# Designing a minibinder against a SpoIIAA-like protein

The target is a SpoIIAA-like protein from Tropicimonas.

Target sequence: MPCPFRIHEDLHLLRVRYEGNVTLEEHRALETNIIAEPAFRVDLMRLSDCSRLTETDLGLTDFMPFLDRLQARVAGVEGRIRWAILAPSDLSYGMAHMWRSLLESSPTFDVRIFSDVEELLEFLDLDRPGMAEMLELDHGPTSA

Starting binder: SRRRRIVRRLFDKIFEASGRPEVSLEEVEELARLVERARPYMGARLYEYAVAGVVILLAKYRRHQARRRRRRRR

All structures and binding outcomes here come from a computer model, and none has been measured in the lab.

## Binder helices 1 and 3

Round 1 makes R45V and A52L in helix 3 of the starting binder, our first reference. R45 hydrogen-bonds to the backbone of target T56 and D57 and touches L91, while A52 sits against target L60 and M98. The pair is predicted to be very harmful, leaving the model unsure where the binder goes. Valine's side chain cannot donate hydrogen bonds, and leucine may crowd a spot that fits alanine.

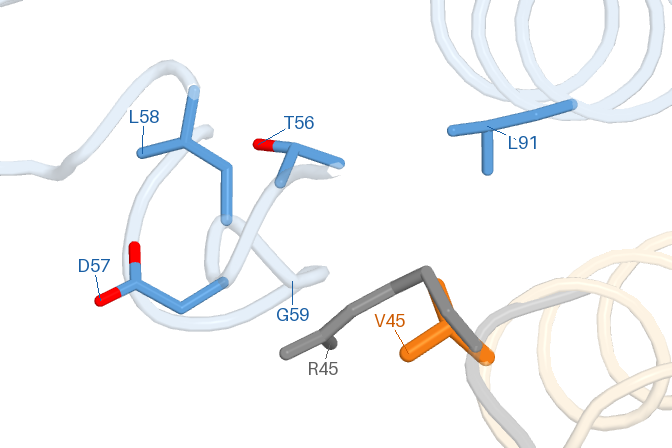
R45V near target T56, D57 and L91, with the old side chain gray, the new one orange and target residues blue. These views use one predicted model apiece and draw its polar contacts as dashes; the description keeps to bonds found in a majority of the models.

Round 2 tries R4Q, F15I and G19R in helix 1. R4 bonds to the backbone of target P88, F15 rests on target H97 and R100, and G19 just grazes target E104. The prediction is that these are very harmful. No reliable complex emerges, though an arginine at 19 could plausibly be repelled by target R100.

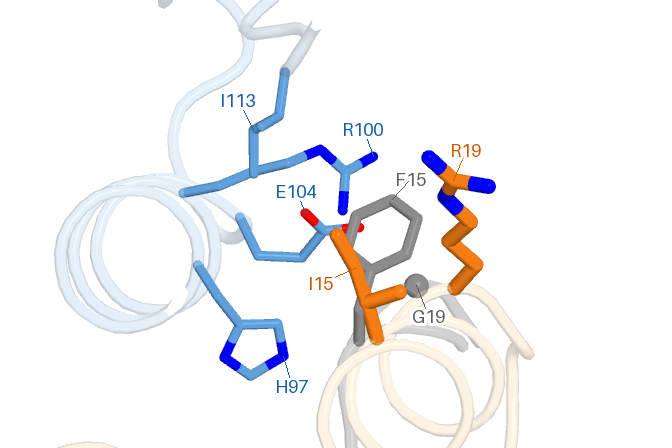
F15I and G19R beside target H97, R100 and E104.

Round 3 combines R4V, R8Y and F15T. Besides the R4 and F15 contacts, this involves R8, which bonds to the backbone of target P88 and S89, forms a salt bridge with D90 and leans on Y93. This set is predicted to be severely harmful, and its placement is uncertain. Removing both arginines probably leaves the target's P88 loop poorly held.

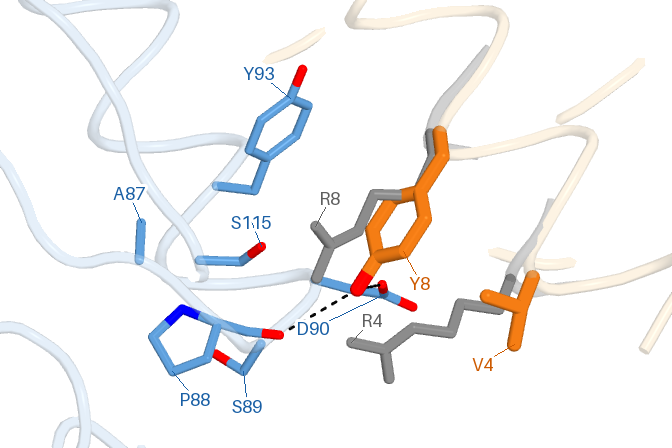
R8Y and R4V near target P88, S89, D90 and Y93.

Round 4 brings R4M, D12E and L46M. R4 holds the target P88 backbone, D12 hydrogen-bonds to target Y93, and L46 touches target D90. Together they are predicted to be very harmful, with no trustworthy binding mode. Two of the substitutions look mild, but methionine at 4 gives up both charge and hydrogen bonding. The starting design remains the reference.

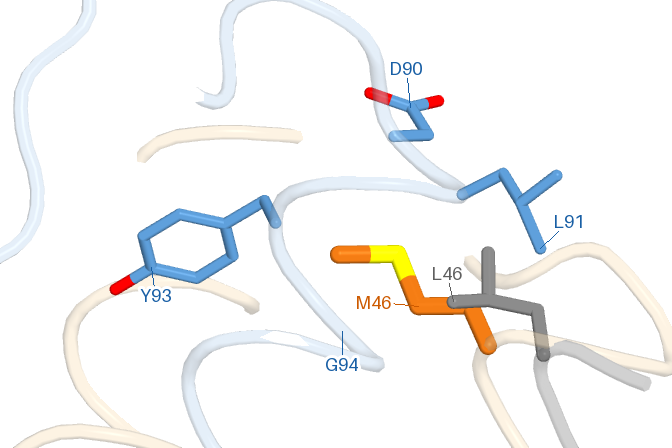
L46M next to target D90 and L91.

## Around target D90 and the D57 loop

Round 5 pairs V7I with G43T. V7 touches target D90, and G43 lies in a binder loop with no lasting target contact. The pair is predicted to be helpful and becomes the reference. I7 still touches D90, T43 stays off the target, and binder Y49 loses its contact with target L91. These contacts do not explain the gain.

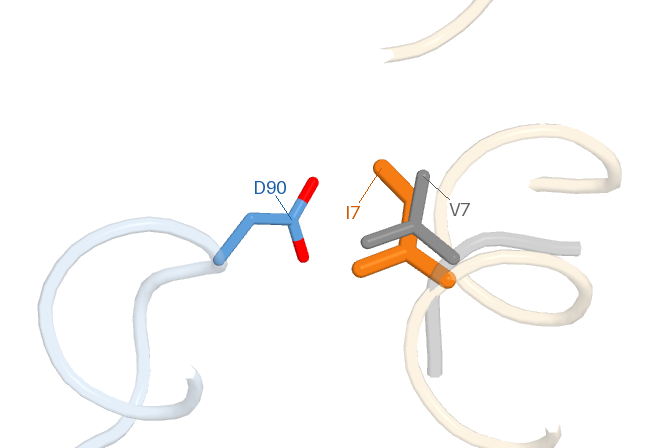
V7I beside target D90.

Round 6 makes R45H, L46R and Y49I. R45 holds the target's T56–D57 backbone and L46 touches target D90. Y49 bonds to the backbone of target L58 while lying across G94, M95 and M98. The predicted effect is strongly harmful, and the model cannot settle on a complex. Histidine lacks arginine's reach and isoleucine has no hydroxyl, so helix 3 may lose its hold on that loop.

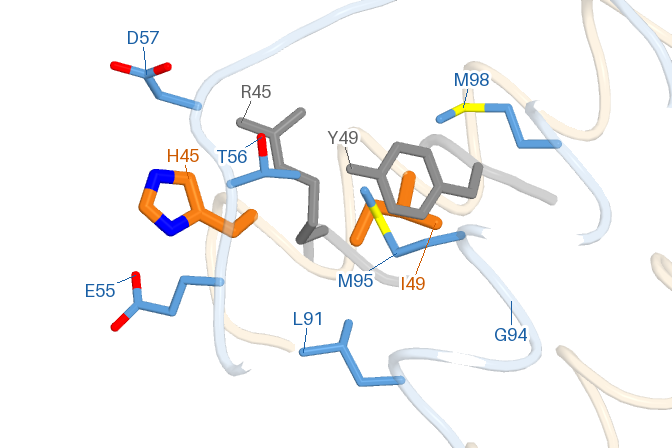
Y49I and R45H near target T56, D57, G94, M95 and M98.

Round 7 tests R8E, R45H and A52L. R8 now bonds to target S115 as well as its earlier partners, R45 holds the D57 loop, and A52 meets target L60 and M98. This combination is predicted to be very harmful, again without a dependable placement. Glutamate at 8 would face the like charge of target D90, although helix 3 is disturbed too.

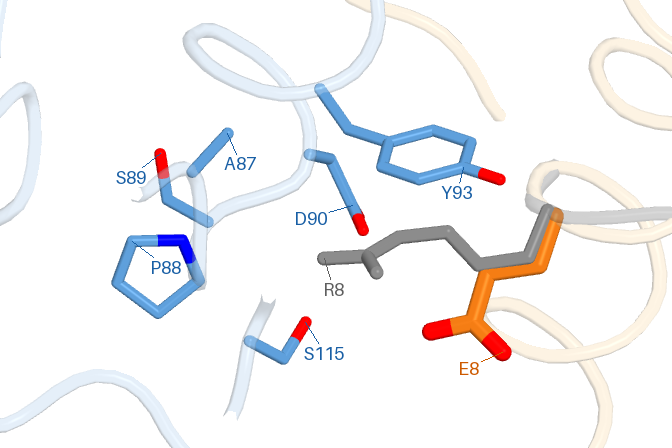
R8E, overlaid on the reference's pose, near target P88, D90, Y93 and S115.

## Along helix 1

Round 8 introduces F15Q, G19E and R67A. F15 rests on target H97 and R100, G19 brushes target E104, and R67 has no steady partner on the target. The model predicts the set to be helpful, so it is carried forward. Q15 keeps both contacts and adds a hydrogen bond to H97, while E19 forms a salt bridge with R100. A67 stays clear. Polar partners likely suit this polar stretch of target helix, but no single substitution can take the credit.

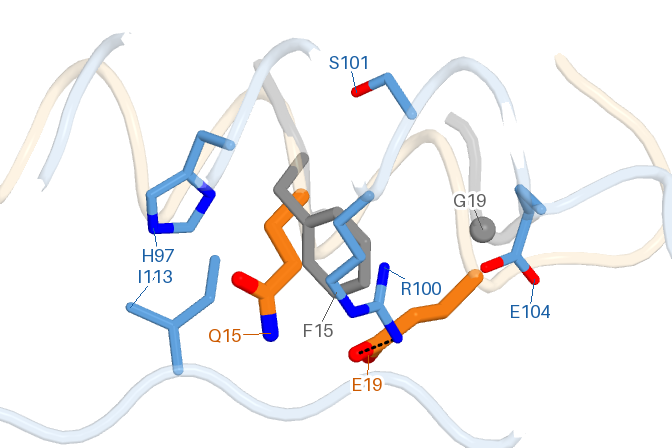
F15Q and G19E facing target H97, R100 and E104.

Round 9 makes S18V, M42L and R68A. S18 hydrogen-bonds to target R100, whereas M42 and R68 have no regular target contact. These are predicted to be helpful and give a new reference. V18 trades the hydrogen bond for contact with target S101 and E104, and binder Q15 gains a bond to S101. A snugger fit may be the reason, though L42 and A68, still off the target, could act through the binder's fold.

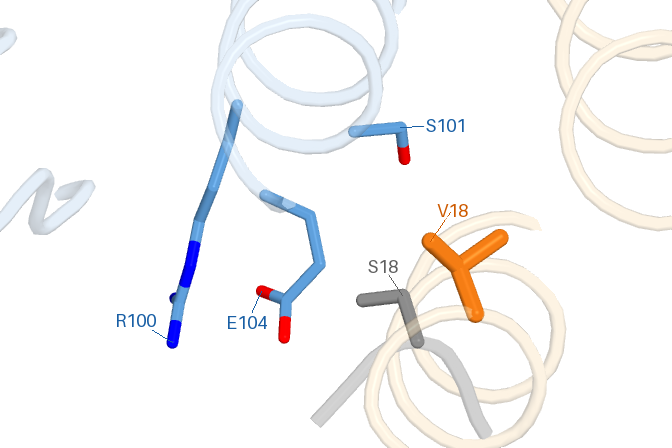
S18V near target R100, S101 and E104.

Round 10 tries R8K, F11I and Y49F. In this reference, R8 bonds to target P88 and S115 and leans on Y93. F11 covers target Y93, G94 and H97, and Y49 links the target L58 backbone to the surface around M95. Conservative as they look, the substitutions are predicted to be very harmful, and no convincing complex forms. Lysine offers fewer hydrogen-bonding options, isoleucine lacks a flat ring to lie over glycine, and phenylalanine drops the hydroxyl. Any of these could matter.

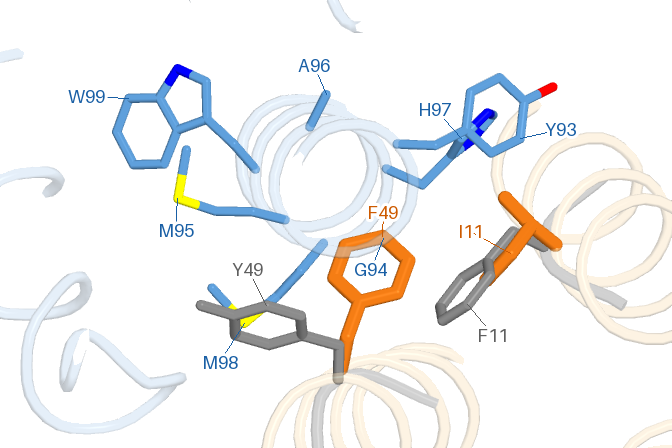
Y49F and F11I, overlaid on the reference's pose, near target Y93, G94, M95, H97 and M98.

Round 11 combines R4L, R8H and F11L. R4 now has a salt bridge to target D90 alongside its P88 bond, R8 also holds P88, and F11 covers target G94. A strongly harmful effect is predicted, with the binder's position unresolved. Losing the arginines and the ring together probably unseats this end of helix 1.

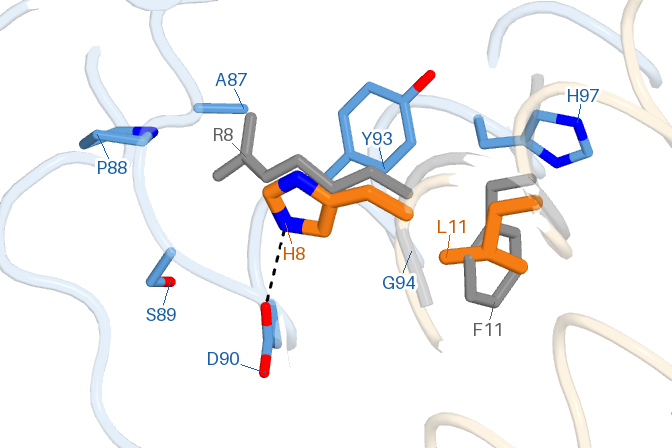
R8H and F11L near target P88, D90, Y93, G94 and H97.

Round 12 makes R8V, Q15W and V18K. R8 bonds to target P88 and S115, Q15 bonds to target H97 and S101, and V18 touches target S101 and E104. They are predicted to be very harmful. V8 keeps only target Y93, and K18 only S101. W15 spreads from target H97 to E104 without hydrogen bonds, and binder E19 loses its salt bridge to R100. Broader contact apparently fails to replace the polar links.

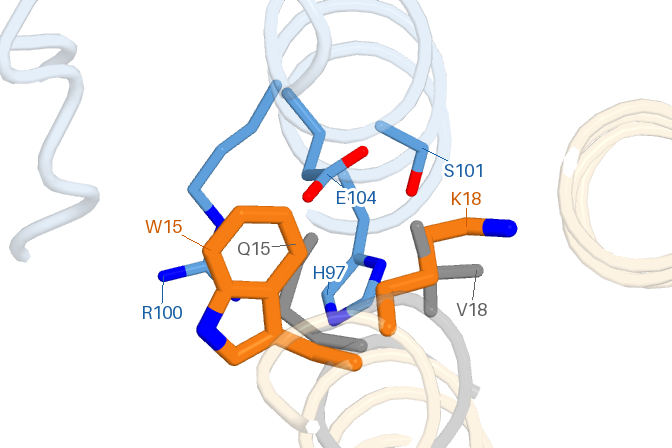
Q15W and V18K against target H97, R100, S101 and E104.

Round 13 tests R8L, V18I and E19T. R8 holds target P88 and S115, V18 meets target S101 and E104, and E19 pairs with target R100 and touches E104. This too is predicted to be very harmful. I18 keeps valine's contacts, but L8 retains only target Y93 and T19 only E104. The lost hydrogen bonds and salt bridge are the likelier causes.

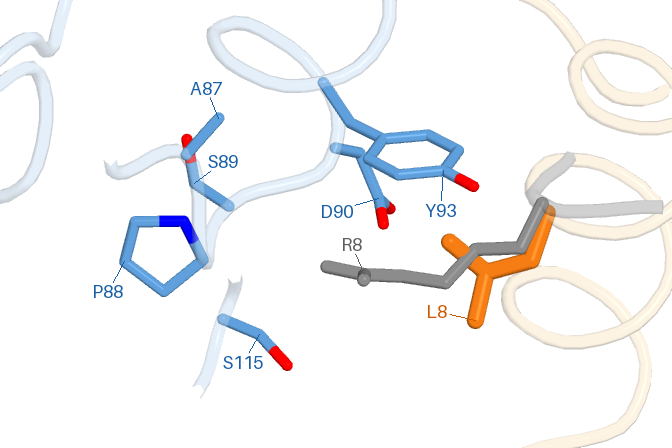
R8L near target P88, Y93 and S115.

## Helix 3 and the ends of helix 1

Round 14 pairs R45H with I56F. R45 bonds to the target's D57 loop, and I56 sits against target S101 and L102. The pair is predicted to be highly harmful, and no reliable placement is found. Phenylalanine may be too bulky here. Every variant replacing R45 has fared badly, but always with other substitutions present.

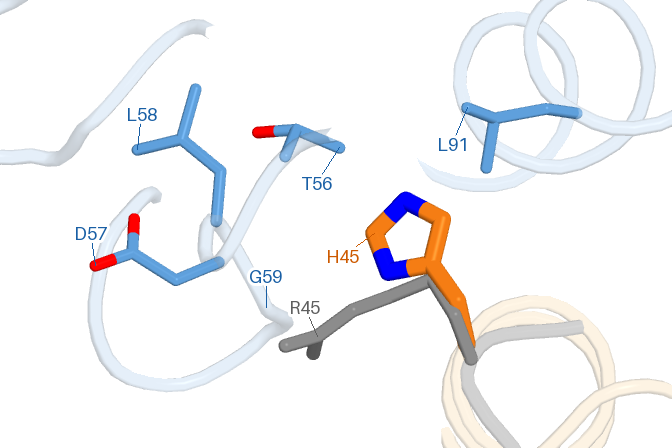
R45H, overlaid on the reference's pose, near target T56, D57 and L91.

Round 15 makes V18N and L46F. V18 touches target S101 and E104, and L46 touches target D90. The prediction comes out very harmful, with the complex left uncertain. Asparagine is less favorable in a helix and phenylalanine might crowd D90, but there are no dependable contacts to confirm either idea.

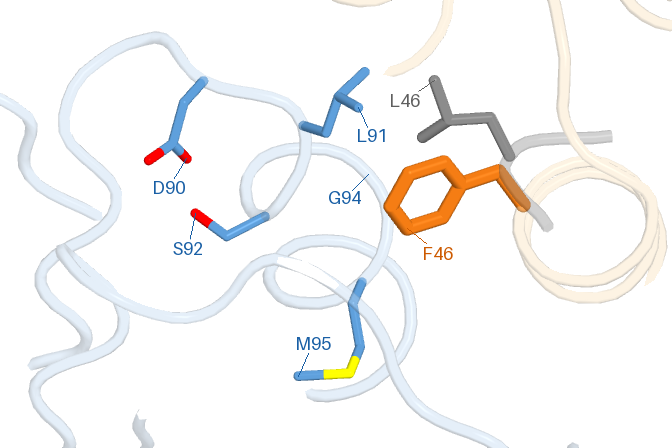
L46F beside target D90 and L91.

Round 16 tries R4K and D12Y. R4 bonds to the target P88 backbone and pairs with D90, while D12 bonds to target Y93. This is predicted to be harmful, though less so than the earlier losses. K4 preserves arginine's interactions and binder R3 gains a salt bridge to D90, but Y12 makes no steady target contact. That suggests the missing Y93 bond is the cost.

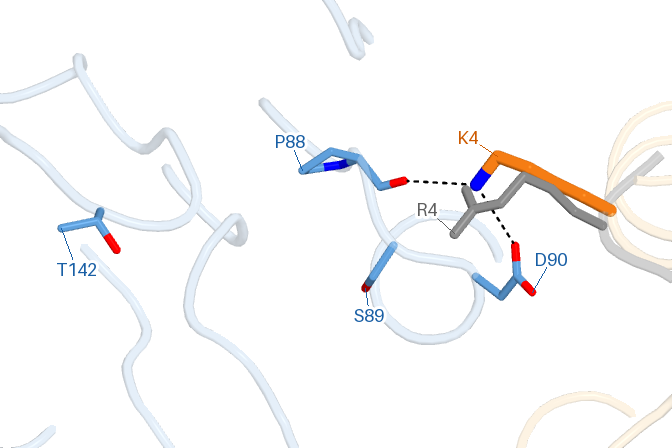
R4K near target P88 and D90.

## What the target wants from a binder

The best design is the round 9 reference, carrying V7I, F15Q, S18V, G19E, M42L, G43T, R67A and R68A. It is predicted to bind far better than the start, with a confidently modelled interface.

Final binder: SRRRRIIRRLFDKIQEAVERPEVSLEEVEELARLVERARPYLTARLYEYAVAGVVILLAKYRRHQAAARRRRRR

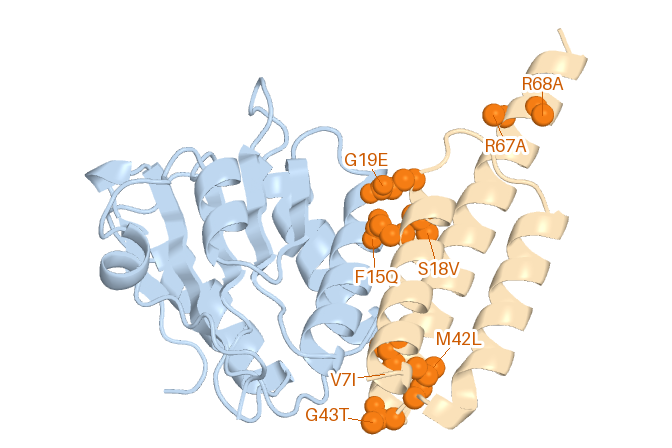
The final complex, with the target pale blue, the binder pale orange and side chains that differ from the start as orange spheres.

On helix 1, the predictions favor arginines at 4 and 8 for the target's P88 backbone, D90 and S115, although lysine reproduces the contacts at 4. They favor isoleucine at 7, a flat F11 over target G94, and D12 bonding to target Y93. Further along, Q15 suits target H97 and S101, a compact V18 fits by S101 and E104, and an acidic E19 complements R100.

On helix 3, they favor R45 and Y49 for hydrogen bonds to the target's T56–L58 backbone, and leucine at 46 by target D90. A small A52 and an aliphatic I56 suit the nonpolar surface of target L60, M98 and L102.

The predictions argue against trading hydrogen-bonding or charged contacts for nonpolar ones at 4, 8, 45 and 49, and against adding bulk at 46, 52 or 56. Since every round changes several residues, these preferences are inferred from combinations.